Design review of a minibinder against a NUDIX hydrolase

The target is a NUDIX hydrolase from Noviherbaspirillum sp.

Target sequence: MFKKPAPVSVGIIPSSTPGHIILVERSDGGIALPGGNVDEMEDASAALNREVFEETGLELDVSQWRLFYSAITPHNKLLLFSYYPQPVALPLAFTPNDEVLRVFSAAWNTPLKFPLHETAVQKWSMGAALVPAQPACTETWLQIGEGNADGFRSDDTRHPVRDAA

Starting binder: MASERDDEYFNRQAKKLLLKASYLYLSSDPEVVGRAKRSLEAMVEEMRELLARLSGEGNREILENHLETIEKIFEAQEERRR

Computed backbone of the complex, before any changes:
């Protein structure tokens, strides 16, 4: 039951590992892109940068976010997707919090809890200006194959999109 | 001033466009909706003029996606008024 469906700002952050992005494991289950509600009168990039810092501890440059995709969910929630244009190294020090159990780097095609997050990542990965020469074949970055995060496991507990993205 | 950093300017204007659309999405006041719709139309025209000076296909796809989102917001507003 949602009385005021605030827009949600969501971010794709390339990690310093080629072909990877920074993801969060949510305390309520599932793997997702970081993000959160845009407060009334708040700029979407400011909201995103704030939520990323709160969820991951990453201190990014708010002026760098590039809005590239928007969608309205079947439950009438507006999602605004931005990407960060430079690779970001994971901080060694992360403190779990009430919303996020883990911050990690994984292959860009890792299954995500929310279908629109997967769509946004696919659009990001296909843009020439967004990702360097993303190959039609997957030979190069599968060869690194040493991280656990390049596996895919989606939670089979289907959950409707909540207002807290 | 138009420079080779026009992509940064385009992205800032695209953010403003979608933010204004999101305020329209939240409003149920018919006068606010009418003003926001006219303002969005003016902003879209400015963005199309900017895009004509840019050669990037990515910027065109972004604007077209945002226009689709704006249309869906208008449809949702019309459904709420029924």
């Amino acid at each position: 039951m949602f009385k005021k469906p605030a827009p949600v700002s969501v971010g794709i952050i390339p990690s310093s590992t080629p072909g990877h992005i920074i993801l969060v494991e949510r305390s309520d289950g599932g793997i997702a892109l970081p993000g959160g509600n845009v407060d009334e009168m708040e700029d979407a990039s400011a909201a995103l940068n704030r939520e990323v810092f709160e969820e991951t501890g990453l201190e990014l440059d708010v002026s760098q976010w590039r809005l590239f995709y928007s969608a309205i969910t079947p439950h009438n929630k507006l999602l605004l997707f931005s990407y960060y244009p430079q690779p970001v190294a994971l901080p060694l020090a992360f403190t779990p919090n009430d919303e996020v159990l883990r911050v990690f780097s994984a292959a860009w095609n890792t299954p995500l809890k929310f279908p629109l997050h997967e769509t946004a990542v696919q659009k990001w990965s296909m843009g020439a200006a967004l990702v360097p020469a993303q190959p039609a074949c997957t030979e190069t970055w599968l060869q690194i194959g040493e991280g656990n995060a390049d596996g895919f496991r989606s939670d089979d507990t289907r959950h409707p999109v909540r207002d807290a993205a | 001033m138009a420079s080779e950093r026009d992509d940064e300017y385009f992205n800032r204007q695209a953010k403003k466009l979608l933010l204004k659309a999101s305020y329209l999405y939240l409003s149920s006041d018919p006068e606010v909706v009418g003003r926001a719709k006219r303002s969005l139309e003016a902003m879209v025209e400015e963005m199309r003029e900017l895009l004509a000076r840019l050669s990037g296909e990515g910027n065109r796809e972004i604007l077209e996606n945002h226009l689709e989102t704006i249309e869906k917001i208008f449809e949702a507003q019309e459904e709420r008024r029924r």

All structures and binding outcomes described here are predicted, not measured.

Variant 1. L18R + H66W comes out far behind the starting design in the prediction. Originally, L18 on binder helix 1 rests against target L67, S70 and L80, while H66 on helix 3 meets target L67 and Y69 and hydrogen-bonds to S70. The variant cannot be placed reliably. A charge among leucines or an oversized ring could each be responsible.

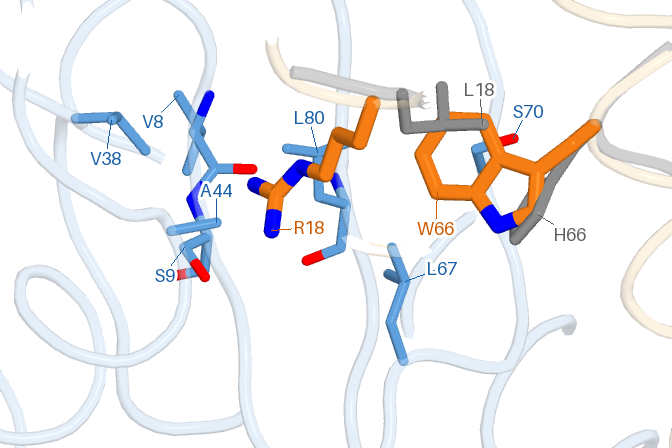
L18R + H66W overlaid on the earlier pose, with old side chains gray, new ones orange, and target residues including L67, S70 and L80 blue. Dashes in these pictures mark polar contacts in a single prediction; a bond that most other predictions lack is treated as absent in the text.

Variant 2. N65Y is computed to be unfavorable. On helix 3, N65 lies against target Y69 and hydrogen-bonds to both the backbone and side chain of target S70. With tyrosine the binding mode becomes uncertain, plausibly because the ring cannot reproduce the short amide's bonding geometry.

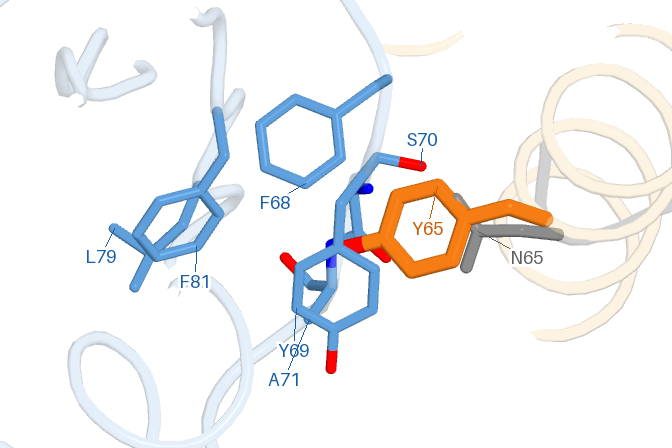
N65Y overlaid on the earlier pose, with target F68, Y69 and S70.

Variant 3. Y25N + N65F is far less likely to bind, by the model. Y25 on helix 1 normally touches target N76 and hydrogen-bonds to its backbone, and phenylalanine at binder position 65 has no polar group to offer target S70. No dependable complex emerges, and the mutations' effects cannot be separated.

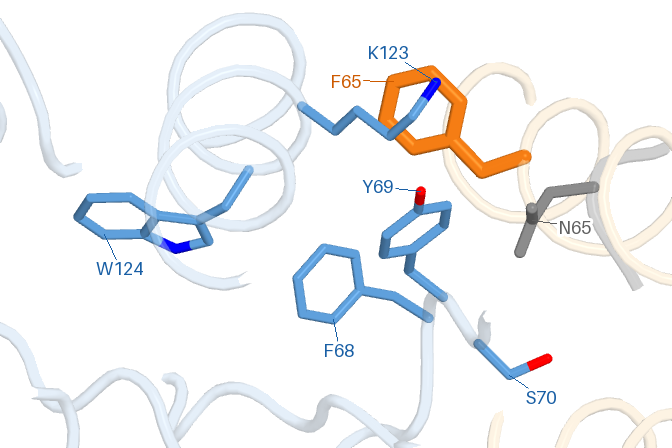
N65F with target F68, Y69, S70, K123 and W124.

Variant 4. K72I comes out behind in the prediction. The helix 3 lysine only grazes the target's I72, yet replacing it leaves the binder's placement in doubt. So faint a contact does not explain the result. The starting design remains the current lead.

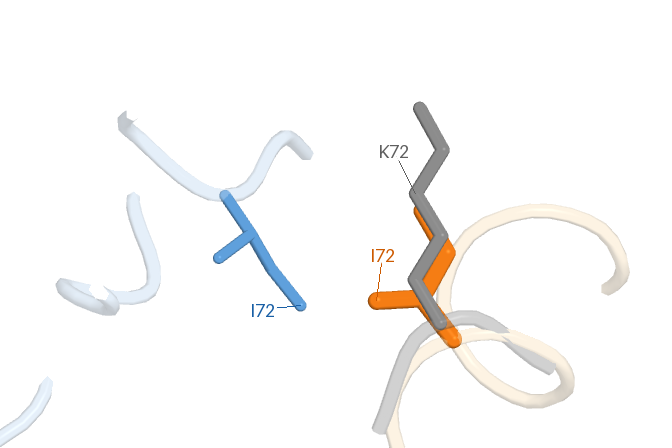
Binder mutation K72I beside the target's I72.

Variant 5. L19M + R80I is computed to be favorable and becomes the current lead. On helix 1, L19 only brushes target E42 and D43, whereas M19 settles against the nonpolar target residues P7 and V38. On helix 3, R80 has no lasting contact and I80 just reaches target N76. Binder T69 and K72 also gain packing against target A71 and I72, respectively. Methionine's flexible reach is a plausible contributor, but neither mutation is tested alone.

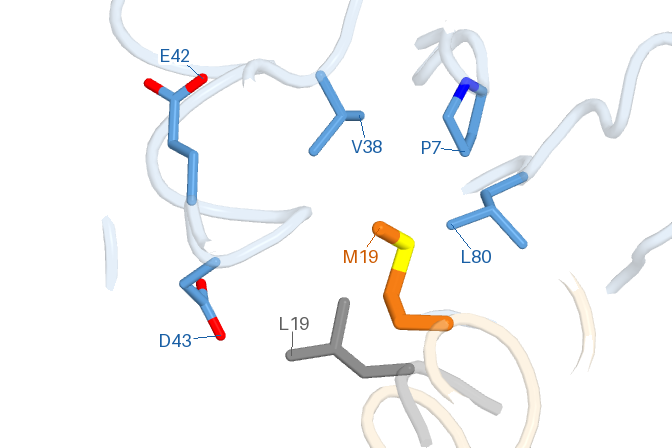
L19M with target P7, V38, E42, D43 and L80.

Variant 6. By the model, L54A + I80M is less likely to bind than the current lead. Binder loop position 54 stays off the target, while M80 reaches target K4. The binder shifts: among other changes, M19 trades target P7 for D43, L18 leaves target S70, and L26 leaves target K4. The new contacts apparently fail to compensate, and either mutation could cause the movement.

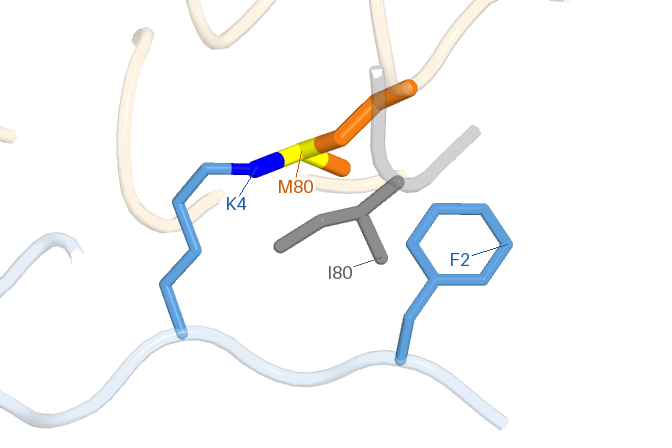
I80M with target F2 and K4, the old binder overlaid on the new pose.

Variant 7. I62L is computed to be unfavorable. Both isomers at this helix 3 position lean on target F68, but with leucine the binder moves. Although other contacts form, N11 loses its hydrogen bond to the target L67 backbone, and M19 and L26 part from target P7 and K4. Side-chain shape seems to matter here beyond hydrophobicity.

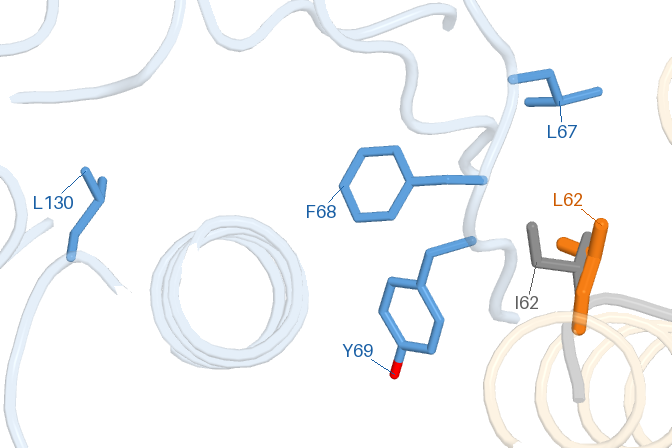
I62L with target L67, F68, Y69 and L130.

Variant 8. Y25M comes out ahead in the prediction and is carried forward. The helix 1 tyrosine lies against target K4 and hydrogen-bonds to the target N76 backbone, whereas methionine makes no persistent contact. The contacts do not explain the gain, but they show that this hydrogen bond is dispensable in the model.

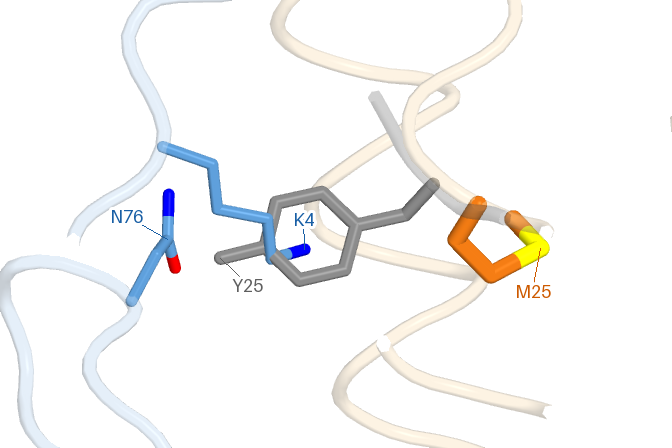
Y25M with target K4 and N76.

Variant 9. N65Q makes the design much less likely to bind, by the model. Glutamine keeps the amide and adds just one methylene, yet the binder no longer docks convincingly. Together with N65Y, this suggests that bonding to target S70 beside Y69 depends on asparagine's short reach.

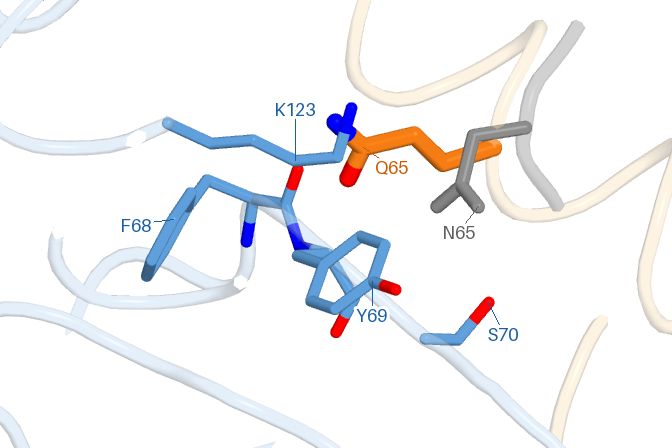
N65Q overlaid on the earlier pose, with target F68, Y69, S70 and K123.

Variant 10. A76F is computed to be strongly unfavorable. The helix 3 alanine scarcely meets target N76, and phenylalanine makes fuller contact with it. However, binder K15 loses its salt bridge to target D43, and binder T69 exchanges target A71 for I72. Added bulk against a polar residue may disturb more valuable interactions elsewhere.

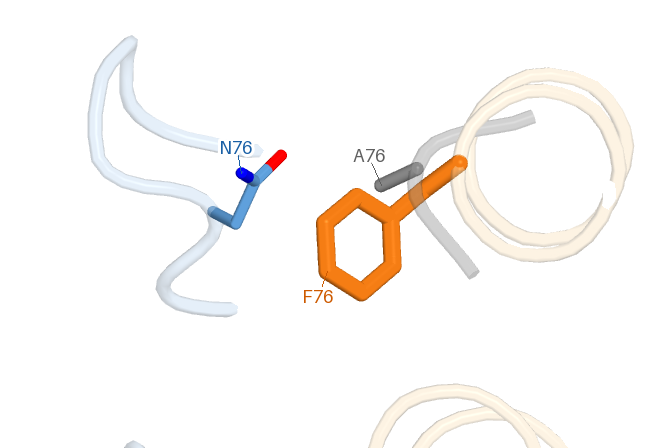
A76F beside the target's N76.

Variant 11. S27V comes out about level in the prediction and is not kept. This binder loop serine skims target F2, and valine has no stable contact. Binder M25 picks up target I72, with no evident net benefit.

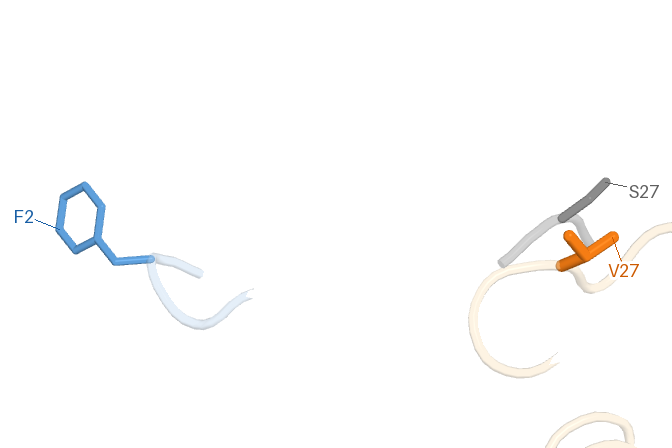
S27V with target F2.

Variant 12. M19E falls far behind the current lead in the prediction. Methionine covers target P7 and V38, while the glutamate variant has no trustworthy placement. A carboxylate probably suits neither that nonpolar patch nor the nearby acidic target residues E42 and D43.

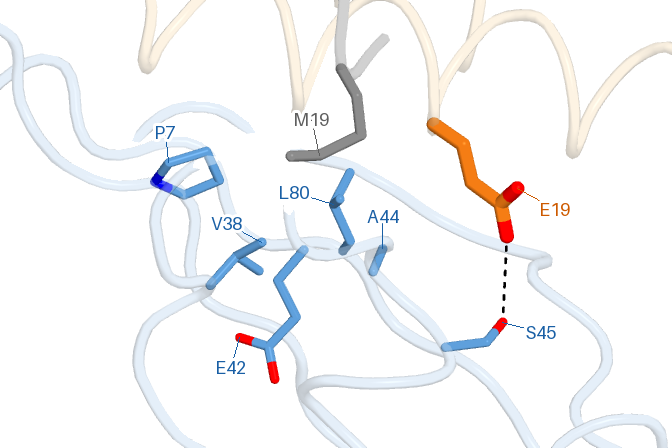
M19E with target residues including P7, V38 and E42.

Variant 13. With S27M, the design is about as likely to bind as before, by the model, and the current lead stands. Like valine, methionine gives up serine's glancing contact with target F2 and finds no steady partner, suggesting that this contact contributes little.

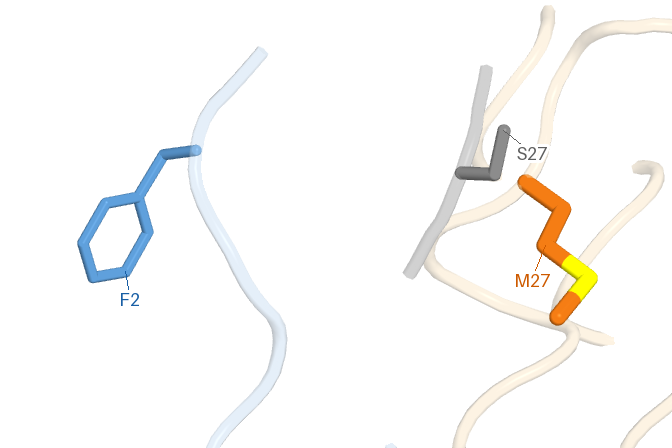
S27M with target F2.

Variant 14. I73E is computed to be highly unfavorable. The helix 3 isoleucine only lightly touches target I72 and L78, but with glutamate the model cannot settle on a complex. The likely cost is stripping water from a charge beside hydrophobic side chains, so even a light contact may restrict the chemistry allowed.

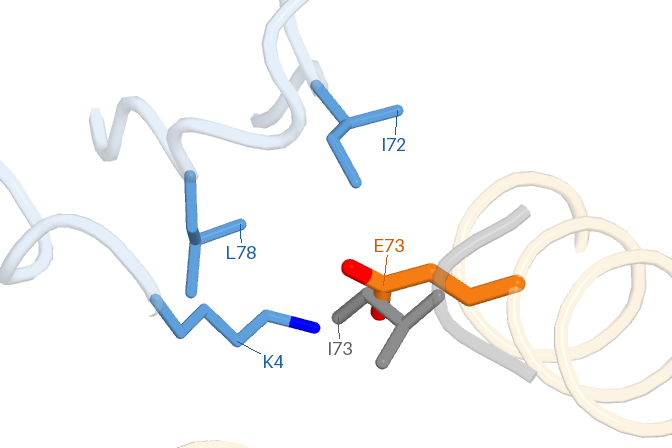
I73E overlaid on the earlier pose, with target K4, I72 and L78.

Variant 15. S27D + I62F comes out far behind in the prediction. Binder D27 loses the faint contact with target F2, and F62 still meets target F68, but the binder shifts and its K15 loses the salt bridge to target D43. Earlier variants make position 62 the likelier cause, though a charge at position 27 is not tested alone.

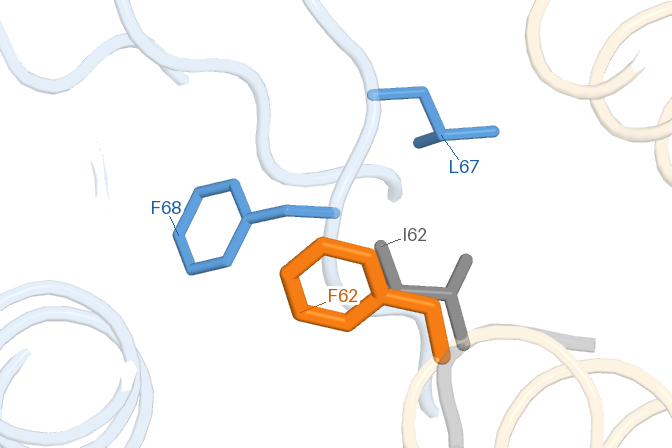
I62F with target L67 and F68.

Variant 16. By the model, I62H + Q77M is far less likely to bind. Histidine replaces the isoleucine resting on target F68, while Q77, also on helix 3, has no regular contact to lose. The resulting arrangement is unreliable. A poor fit of the polar ring would agree with the other position 62 results, but Q77M may contribute.

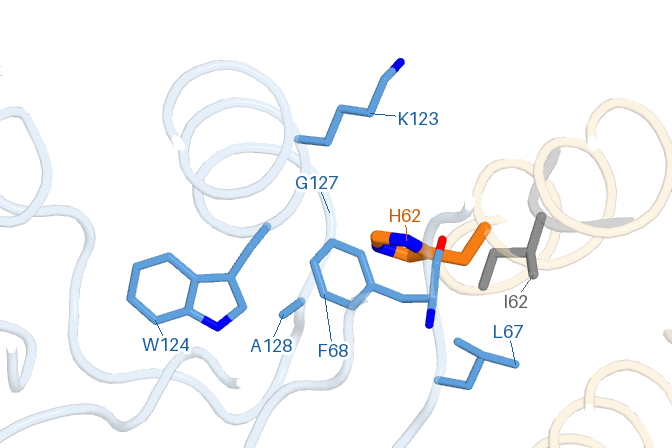
I62H overlaid on the earlier pose, with target residues including L67, F68 and W124.

Variant 17. D7Q is computed to be favorable and joins the current lead. On helix 1, D7 has no sustained contact, and glutamine just reaches target R66. Binder K15 gains packing against target A44, and Y23 now meets target P7 and hydrogen-bonds to the V38 backbone, while binder N11 releases target R66 and L67. The benefit may therefore be indirect, arising from contacts farther along the helix.

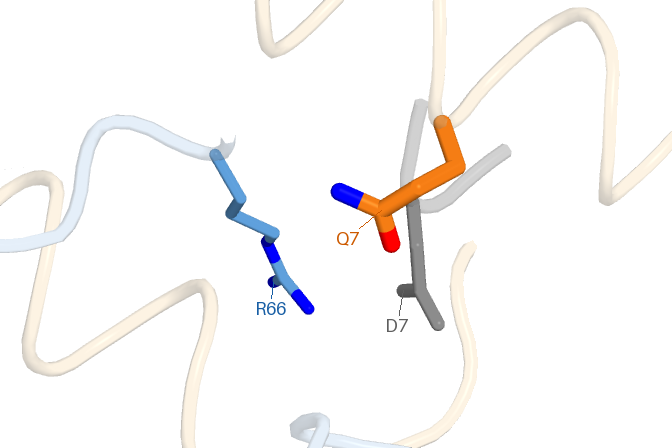
D7Q with target R66.

The best design overall is D7Q + L19M + Y25M + R80I, which comes out far ahead of the start in the prediction and has a confidently modelled interface.

Final binder: MASERDQEYFNRQAKKLLMKASYLMLSSDPEVVGRAKRSLEAMVEEMRELLARLSGEGNREILENHLETIEKIFEAQEEIRR

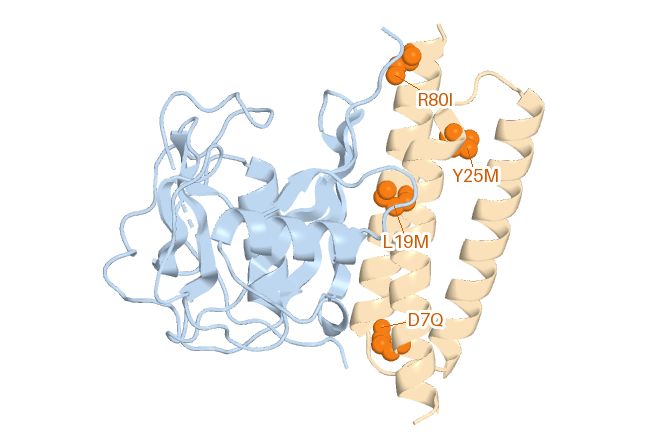
The final complex, with the target pale blue, the binder pale orange, and side chains that differ from the start as orange spheres.

The predictions favor a binder that combines hydrogen bonds to target S70 with close packing along the target strand from L67 to I72. On binder helix 3, N65, H66 and T69 supply those bonds, and asparagine outperforms every replacement tried at position 65. Branched hydrophobic side chains flank them: I62 against target F68, I73 against target I72 and, from helix 1, L18 against target S70 and L80. Lysine is preferred to isoleucine at binder position 72, and alanine to phenylalanine at 76.

Along helix 1, the favored design has a positive K15 paired with target D43 and hydrogen-bonded to S45, and a flexible, nonpolar M19 over target P7 and V38. Its Y23 bonds to the target backbone at V38 and E40, and L26 rests on target K4. Binder position 25 does better as methionine than tyrosine, and position 27 tolerates valine or methionine. The predictions argue against glutamate at binder positions 19 and 73, longer side chains at 65, reshaping I62, and added bulk that gains one contact while disrupting established ones.